The target was a DUF3892 domain-containing protein from a Betaproteobacteria bacterium.

Target sequence: MRISCVNTQWVGGIEEISGVGGTERDGSPWTSPVGAVIAAIQDGRPYFVLTPVQALLVSVYVDAAGRKRLKAGFDEDDARLLRLARCA

Starting nanobody, numbered sequentially along the chain: EVQLVESGGGTVQPGGSLRLSCEVSGTGIIILVMGWDRQAPGKQRELVATILNVGVTDYADSVKGRFAISRDKDKNTVYLEMNNLKPEDTAVYYCDVTAYDLRTGEYVDSWGQGTQVTVSS

Predicted complex (target, then binder):
Amino acid sequence: MRISCVNTQWVGGIEEISGVGGTERDGSPWTSPVGAVIAAIQDGRPYFVLTPVQALLVSVYVDAAGRKRLKAGFDEDDARLLRLARCA
Amino acid sequence: EVQLVESGGGTVQPGGSLRLSCEVSGTGIIILVMGWDRQAPGKQRELVATILNVGVTDYADSVKGRFAISRDKDKNTVYLEMNNLKPEDTAVYYCDVTAYDLRTGEYVDSWGQGTQVTVSS
């Protein structure tokens, strides 16, 4: 699944990803809550974001507070995902 | 500009096998994702299989375990091995790509004219 947008929410003054989304081949939009994406990745469904030179897999990491979050490629956190457009 | 040429379609009996090929060409592009879609008469177009330029694959649930996508690492050629074919697999199969266009700085989705696959007893 190609991710091209994110939804965010503020938690304790920090912007966090609450969902992801993209466009199907037929042009229709899709969105998914971050928890559902984490479950799908852990079940073996690949999610990815694009850069000009390669597709980067999205993976699950555990932050310092023990919460599961998403990251792309070799990133240490979700900063690259937060730079995506917001979902409409 | 991206050009795609599909081949390898045909008519087979149920349980049969086919191998589709697609040559992808273009100047000033970086190919990031290749794949196959299909459209049966009276149905919506559906994604069948995807391969990322880093080699990761994904499949529609309806073909998982029966179809295999691969690419030639030295060419922009993508393949679809189709095994244990069923009448429900009858469709026009389209090769598709997502590329980065170096000239415009935009991502481009493209697909070919399609190749017919017919599974009938």

All structures and binding effects described here were computed and should not be taken as experimental findings.

## Variant 1: L52I, Y59D and Y107L

In the starting nanobody, the first parent, L52 lay against target F48 and A55, while Y59 made no lasting contact. Y107 touched target L50 and T51 and hydrogen-bonded to the L50 backbone. With L52I, Y59D and Y107L, predicted binding came out weaker than for the parent. I52 kept both contacts, but L107 retained only the packing against L50. The lost hydrogen bond, which a leucine side chain cannot supply, may have contributed.

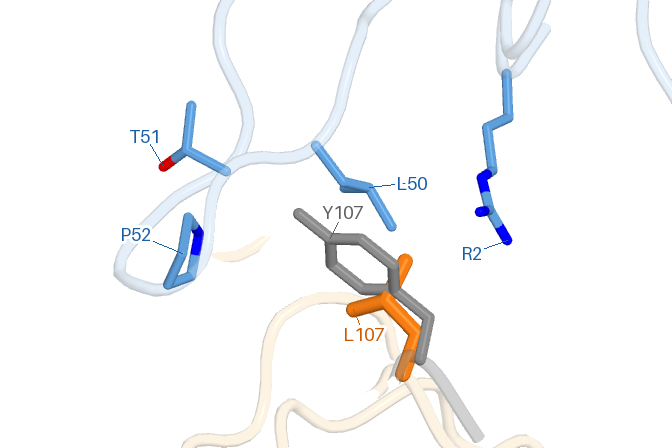
Y107L beside target R2, L50, T51 and P52, with the old side chain gray, the new one orange and target residues blue. The close-ups each come from a single predicted structure, whose polar contacts are dashed; some don't hold up in repeat predictions, and the text doesn't count them.

## Variant 2: D58K

Binder D58 formed a salt bridge with target R45 and rested against P46. Introduced into the parent, D58K produced a large loss in predicted binding. Lysine kept only the P46 contact, and probably replaced attraction to the arginine with repulsion.

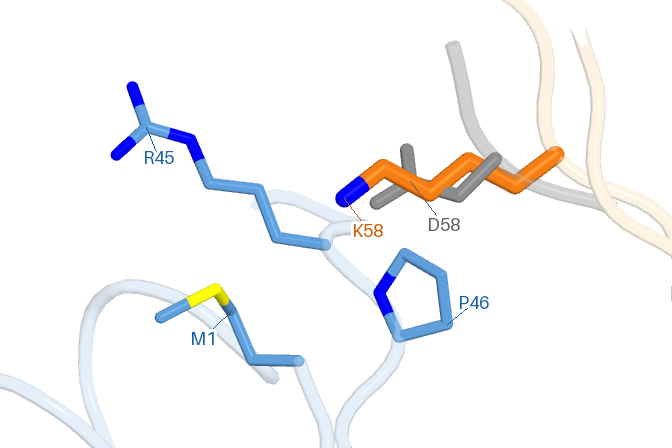
D58K with target M1, R45 and P46.

## Variant 3: Y59F

Binder Y59 had no steady partner on the target. After Y59F, the modelled interaction was essentially undisturbed, and the parent was retained. F59 only grazed target R45, suggesting that the missing hydroxyl mattered little.

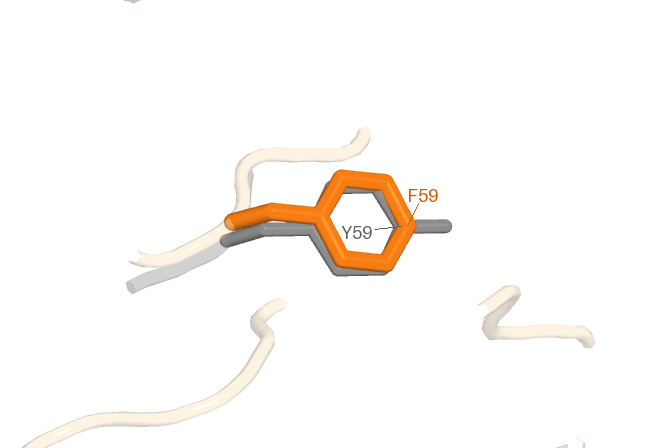
Y59F, with no target residue near enough to be drawn.

## Variant 4: Y59F, D96Q and T98A

Y59F was next combined with D96Q and T98A. D96 had formed a salt bridge with target R25, while T98 had brushed target R2, R25 and L50. When these changes were introduced, the predicted complex was tighter, and this variant became the parent.

Q96 packed against R25 and hydrogen-bonded to it, A98 remained marginally in touch with R2 and L50, and binder D109 gained a salt bridge with R2. Since Y59F alone had been neutral, the gain probably involved one or both of the other changes.

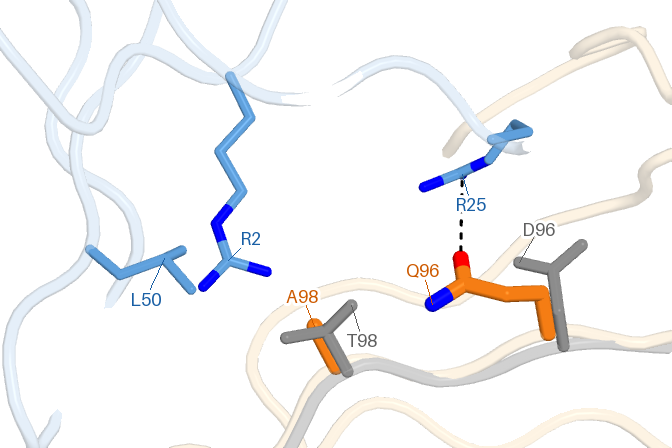
D96Q and T98A with target R2, R25 and L50.

## Variant 5: D58M, Q96P and D109E

Binder D58, Q96 and D109 engaged target R45, R25 and R2, respectively. With D58M, Q96P and D109E, computed binding came out weaker than for the parent. E109 preserved its salt bridge, but P96 lost the hydrogen bond, and M58 lay against target P46 and F48 without pairing with R45. Binder D61 also lost its bridge to R45, and binder V56 its contact with P46. The added nonpolar contact apparently could not offset these losses.

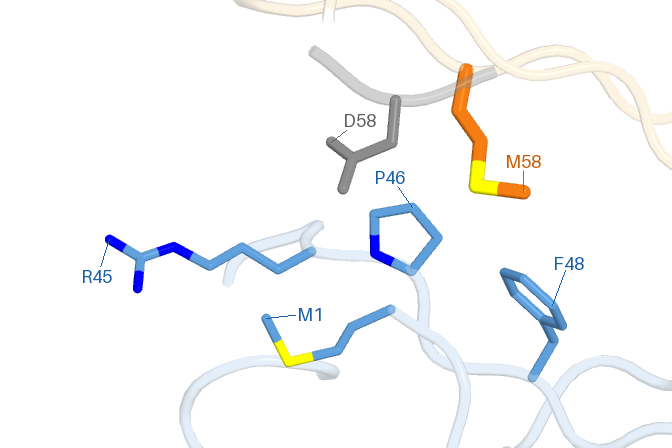
D58M with target M1, R45, P46 and F48.

## Variant 6: N53A, Y100H and Y107A

Binder N53 hydrogen-bonded to the target backbone at V53 and A55, Y107 did so at L50, and Y100 lay against target P52. Introduced into the parent, N53A, Y100H and Y107A produced a large loss in predicted binding. No reliable pose emerged. Alanine side chains cannot form those hydrogen bonds, which offered a plausible but untested explanation.

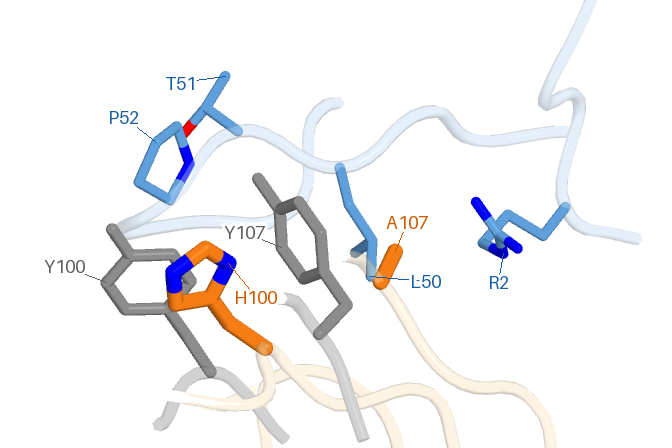
Y107A and Y100H with target R2, L50, T51 and P52.

## Variant 7: I30L, Y100R and Y107R

Binder I30 touched target V53, while Y100 and Y107 together covered target L50, T51 and P52. Due to I30L, Y100R and Y107R, the modelled interaction was severely undermined. The binder could not be placed with confidence. Two flexible, charged arginines may have been poor substitutes for aromatic rings on this largely nonpolar stretch.

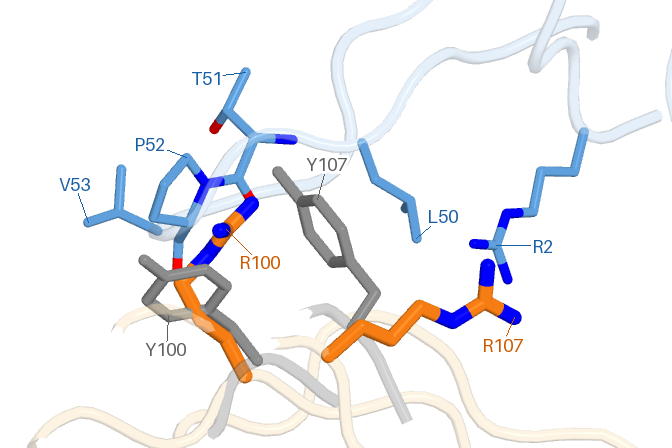
Y107R and Y100R, laid onto the parent's pose, with target R2 and L50 to V53.

## Variant 8: V33T

Binder V33 sat against target F48. When V33T was introduced, the predicted complex was tighter, and the change was carried forward. Threonine, which has a similar branched shape with a hydroxyl in place of one methyl group, also sat against F48. The contacts therefore did not explain the gain.

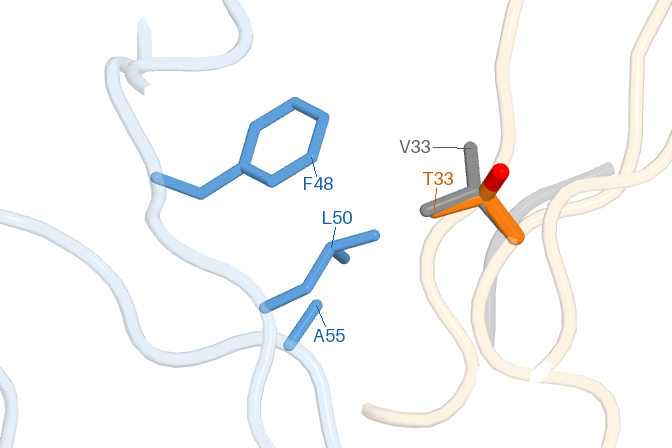
V33T with target F48, L50 and A55.

## Variant 9: L52K, D58H and A98L

Binder L52 contacted target F48 and A55, D58 paired with target R45, and A98 skimmed target R2 and L50. With L52K, D58H and A98L, predicted binding came out far weaker than for the parent. The new contacts could not be assigned, but a charge on the hydrophobic patch and removal of the acid facing R45 were both likely liabilities.

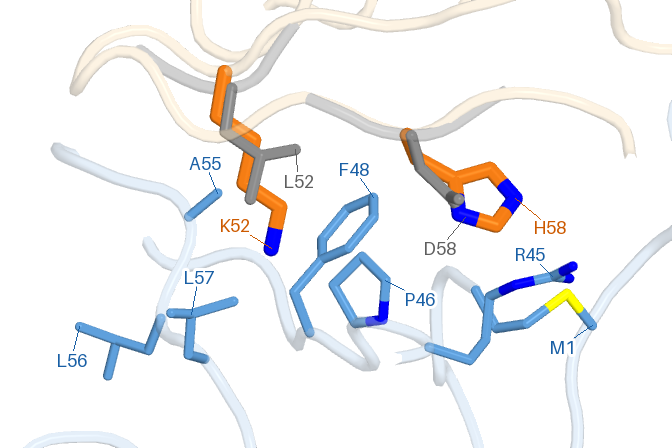
D58H and L52K, laid onto the parent's pose, near target R45, P46, F48 and A55.

## Variant 10: N53H, Y100V and D109I

Binder N53 bonded to the target backbone, Y100 touched target P52, and D109 paired with target R2. Introduced into the parent, N53H, Y100V and D109I produced a large loss in computed binding. The pose was left uncertain. An amide, an aromatic ring and a negative charge had been replaced together, and any of them could have mattered.

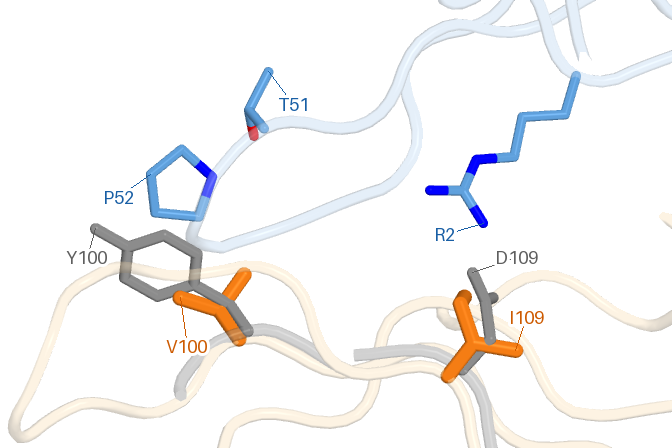
D109I and Y100V, laid onto the parent's pose, with target R2, T51 and P52.

## Variant 11: L32R, T57R and Y107W

Binder L32 nestled among target L50, V53 and Q54, T57 grazed target P46, and Y107 held target L50 and T51. Due to L32R, T57R and Y107W, the predicted interaction was greatly undermined. No dependable arrangement was found. Arginine may have been ill suited to the mostly nonpolar surroundings of position 32, although the other changes could also have interfered.

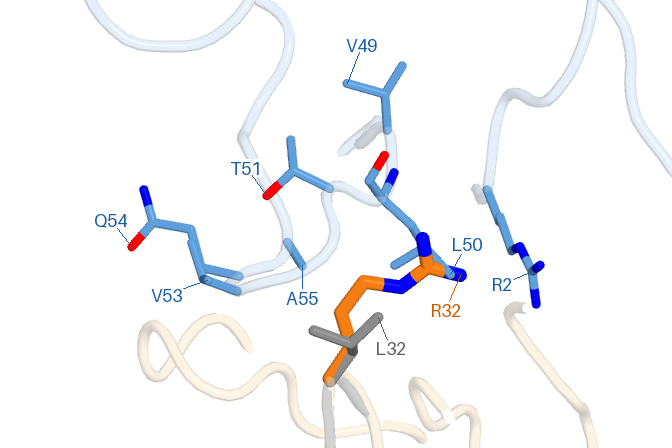
L32R, laid onto the parent's pose, near target L50, V53, Q54 and A55.

## Variant 12: L32I, V54L and Y107I

Binder L32 and V54 both touched target Q54, and Y107 hydrogen-bonded to the backbone of target L50. When L32I, V54L and Y107I were introduced, the modelled complex was far weaker. Its geometry was unresolved. Loss of the tyrosine ring and hydroxyl was the least conservative change and thus a reasonable suspect.

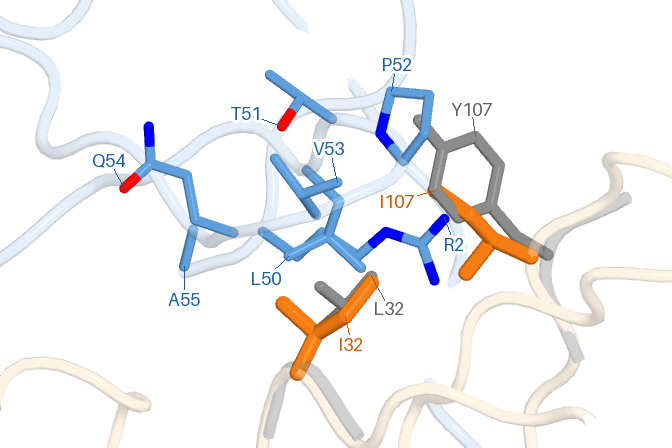
L32I and Y107I with target R2 and L50 to A55.

## Variant 13: L52Y

Binder L52 occupied the surface formed by target F48 and A55. With L52Y alone, predicted binding came out far weaker than for the parent. Tyrosine kept both contacts, and binder D58 gained a hydrogen bond to the backbone of target M1. However, binder N53 lost its bonds to target V53 and A55 and its contact with Q54. The larger ring probably displaced this neighbour from the target backbone.

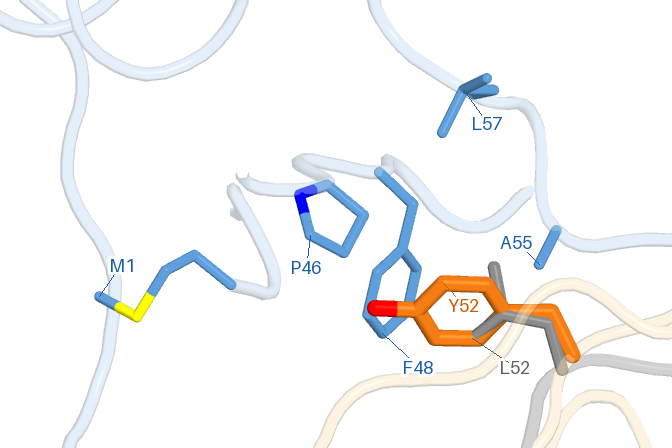
L52Y with target M1, P46, F48, A55 and L57.

## Variant 14: T57F, A98Y and Y100W

Binder T57 and A98 made only glancing contacts, whereas Y100 rested on target P52. Introduced into the parent, T57F, A98Y and Y100W produced a large loss in predicted binding.

F57 remained peripheral and W100 stayed on P52. Y98 packed against target R2 and L50 and hydrogen-bonded to R25, while binder Y107 gained a bond to the backbone of target T51. However, binder D109 lost its salt bridge with R2, and binder V54 its contact with target Q54. The added bulk may have disrupted more valuable interactions than it created.

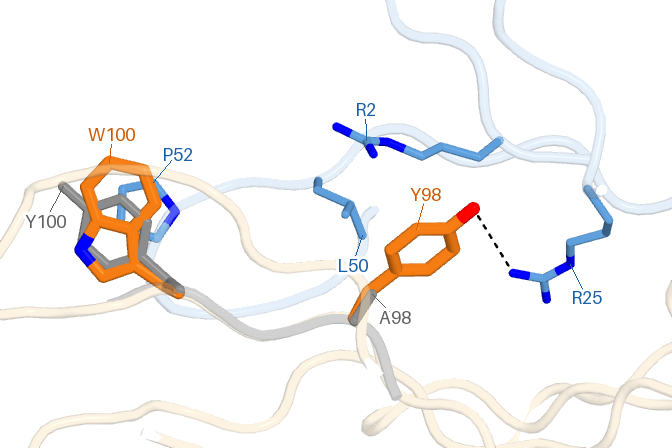
A98Y and Y100W with target R2, R25, L50 and P52.

## Variant 15: L52R, V56N and T57V

Binder L52 and V56 together covered target P46, F48, A55 and L57, with T57 at the edge of this patch. Due to L52R, V56N and T57V, the computed interaction was severely undermined. No trustworthy pose was obtained. Charged and polar side chains probably matched this hydrophobic surface poorly.

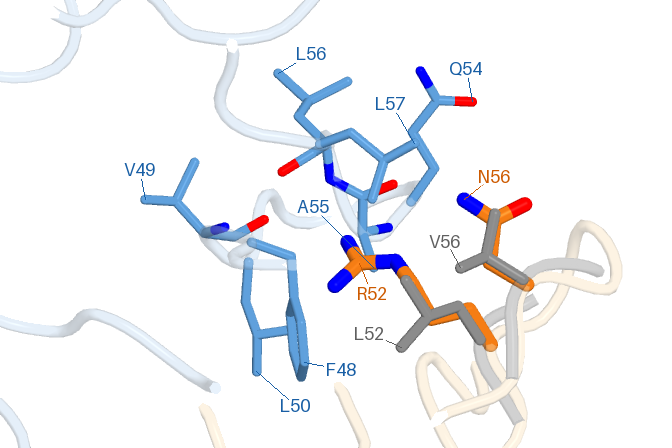
L52R and V56N, laid onto the parent's pose, near target F48, A55 and L57.

## Variant 16: V56I, D58E and D109E

Binder V56 touched target P46 and L57, while D58 and D109 paired with target R45 and R2. When V56I, D58E and D109E were introduced, the predicted complex was far weaker. E109 bridged both R2 and R25 of the target, but I56 scarcely met its partners, and E58 exchanged the R45 bridge for a bond to the backbone of target M1. Side-chain length therefore seemed to matter even when charge was conserved.

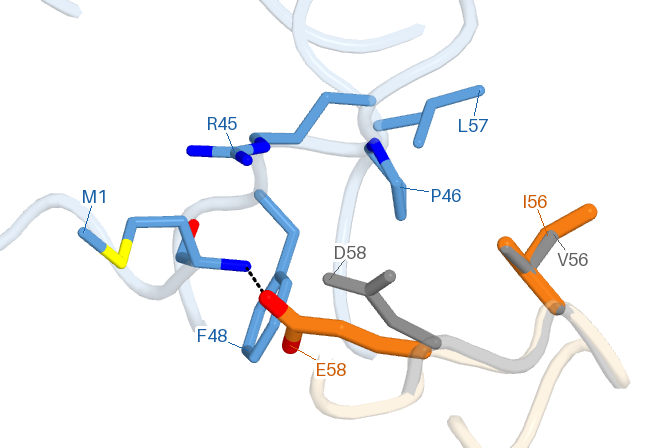
D58E and V56I with target M1, R45, P46, F48 and L57.

## Variant 17: V54W, F59Q and Y107T

Binder V54 contacted target Q54, F59 brushed target R45, and Y107 engaged target L50 and T51. With V54W, F59Q and Y107T, predicted binding came out far weaker than for the parent. The binder's placement was uncertain. Threonine may have been too short to replace the tyrosine, or tryptophan too large for its site.

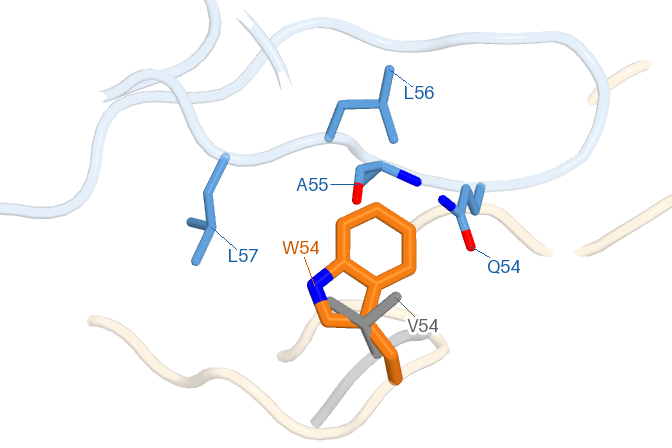
V54W, laid onto the parent's pose, with target Q54, A55, L56 and L57.

## Variant 18: I30T, L32I and V54I

Binder I30 touched target V53, L32 lay among target L50, V53 and Q54, and V54 also met Q54. Introduced into the parent, I30T, L32I and V54I produced a gain in predicted binding and were retained. The earlier contacts persisted, while I32 additionally reached target A55 and I54 reached target L57. Broader hydrophobic packing was a likely reason, although no change was tested alone.

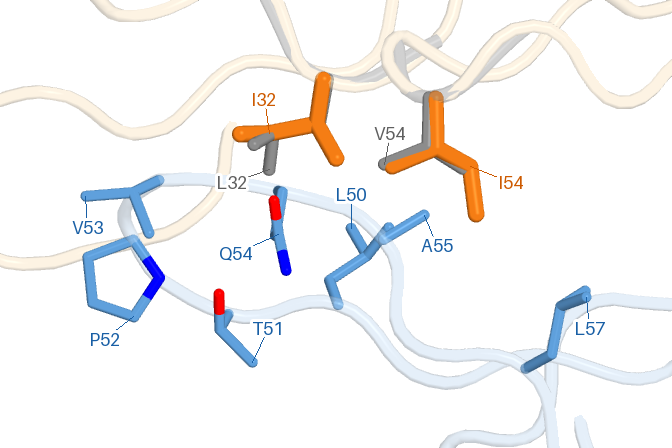
L32I and V54I near target L50, V53, Q54, A55 and L57.

## Final design and target preferences

Variant 18 was the best design overall, with far better predicted binding than the starting nanobody. It carried I30T, L32I, V33T, V54I, Y59F, D96Q and T98A.

Final sequence: EVQLVESGGGTVQPGGSLRLSCEVSGTGITIITMGWDRQAPGKQRELVATILNIGVTDFADSVKGRFAISRDKDKNTVYLEMNNLKPEDTAVYYCQVAAYDLRTGEYVDSWGQGTQVTVSS

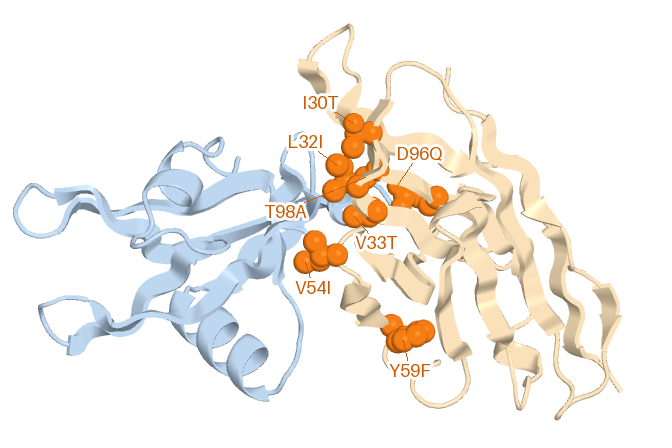
The final complex, with the target pale blue, the binder pale orange and side chains that differ from the start as orange spheres.

The predictions favored moderately sized side chains over the target's largely hydrophobic surface from P46 to L57: aliphatic I32, L52, I54 and V56 on the binder, with threonine preferred to valine at 33 and accommodated at 30. Binder N53 and Y107 anchored this packing through hydrogen bonds to the target backbone, and the ring of Y100 covered target P52. The target's arginines were best matched by acidic or polar binder residues, with D58 and D61 facing R45, D37 and Q96 facing R25, and D109 facing R2.

Single changes showed that the predictions disfavored lysine at binder position 58 and tyrosine at 52. Combined changes argued, less directly, against replacing N53, Y100 or Y107, lengthening D58, enlarging A98, or placing positive charges on the hydrophobic surface.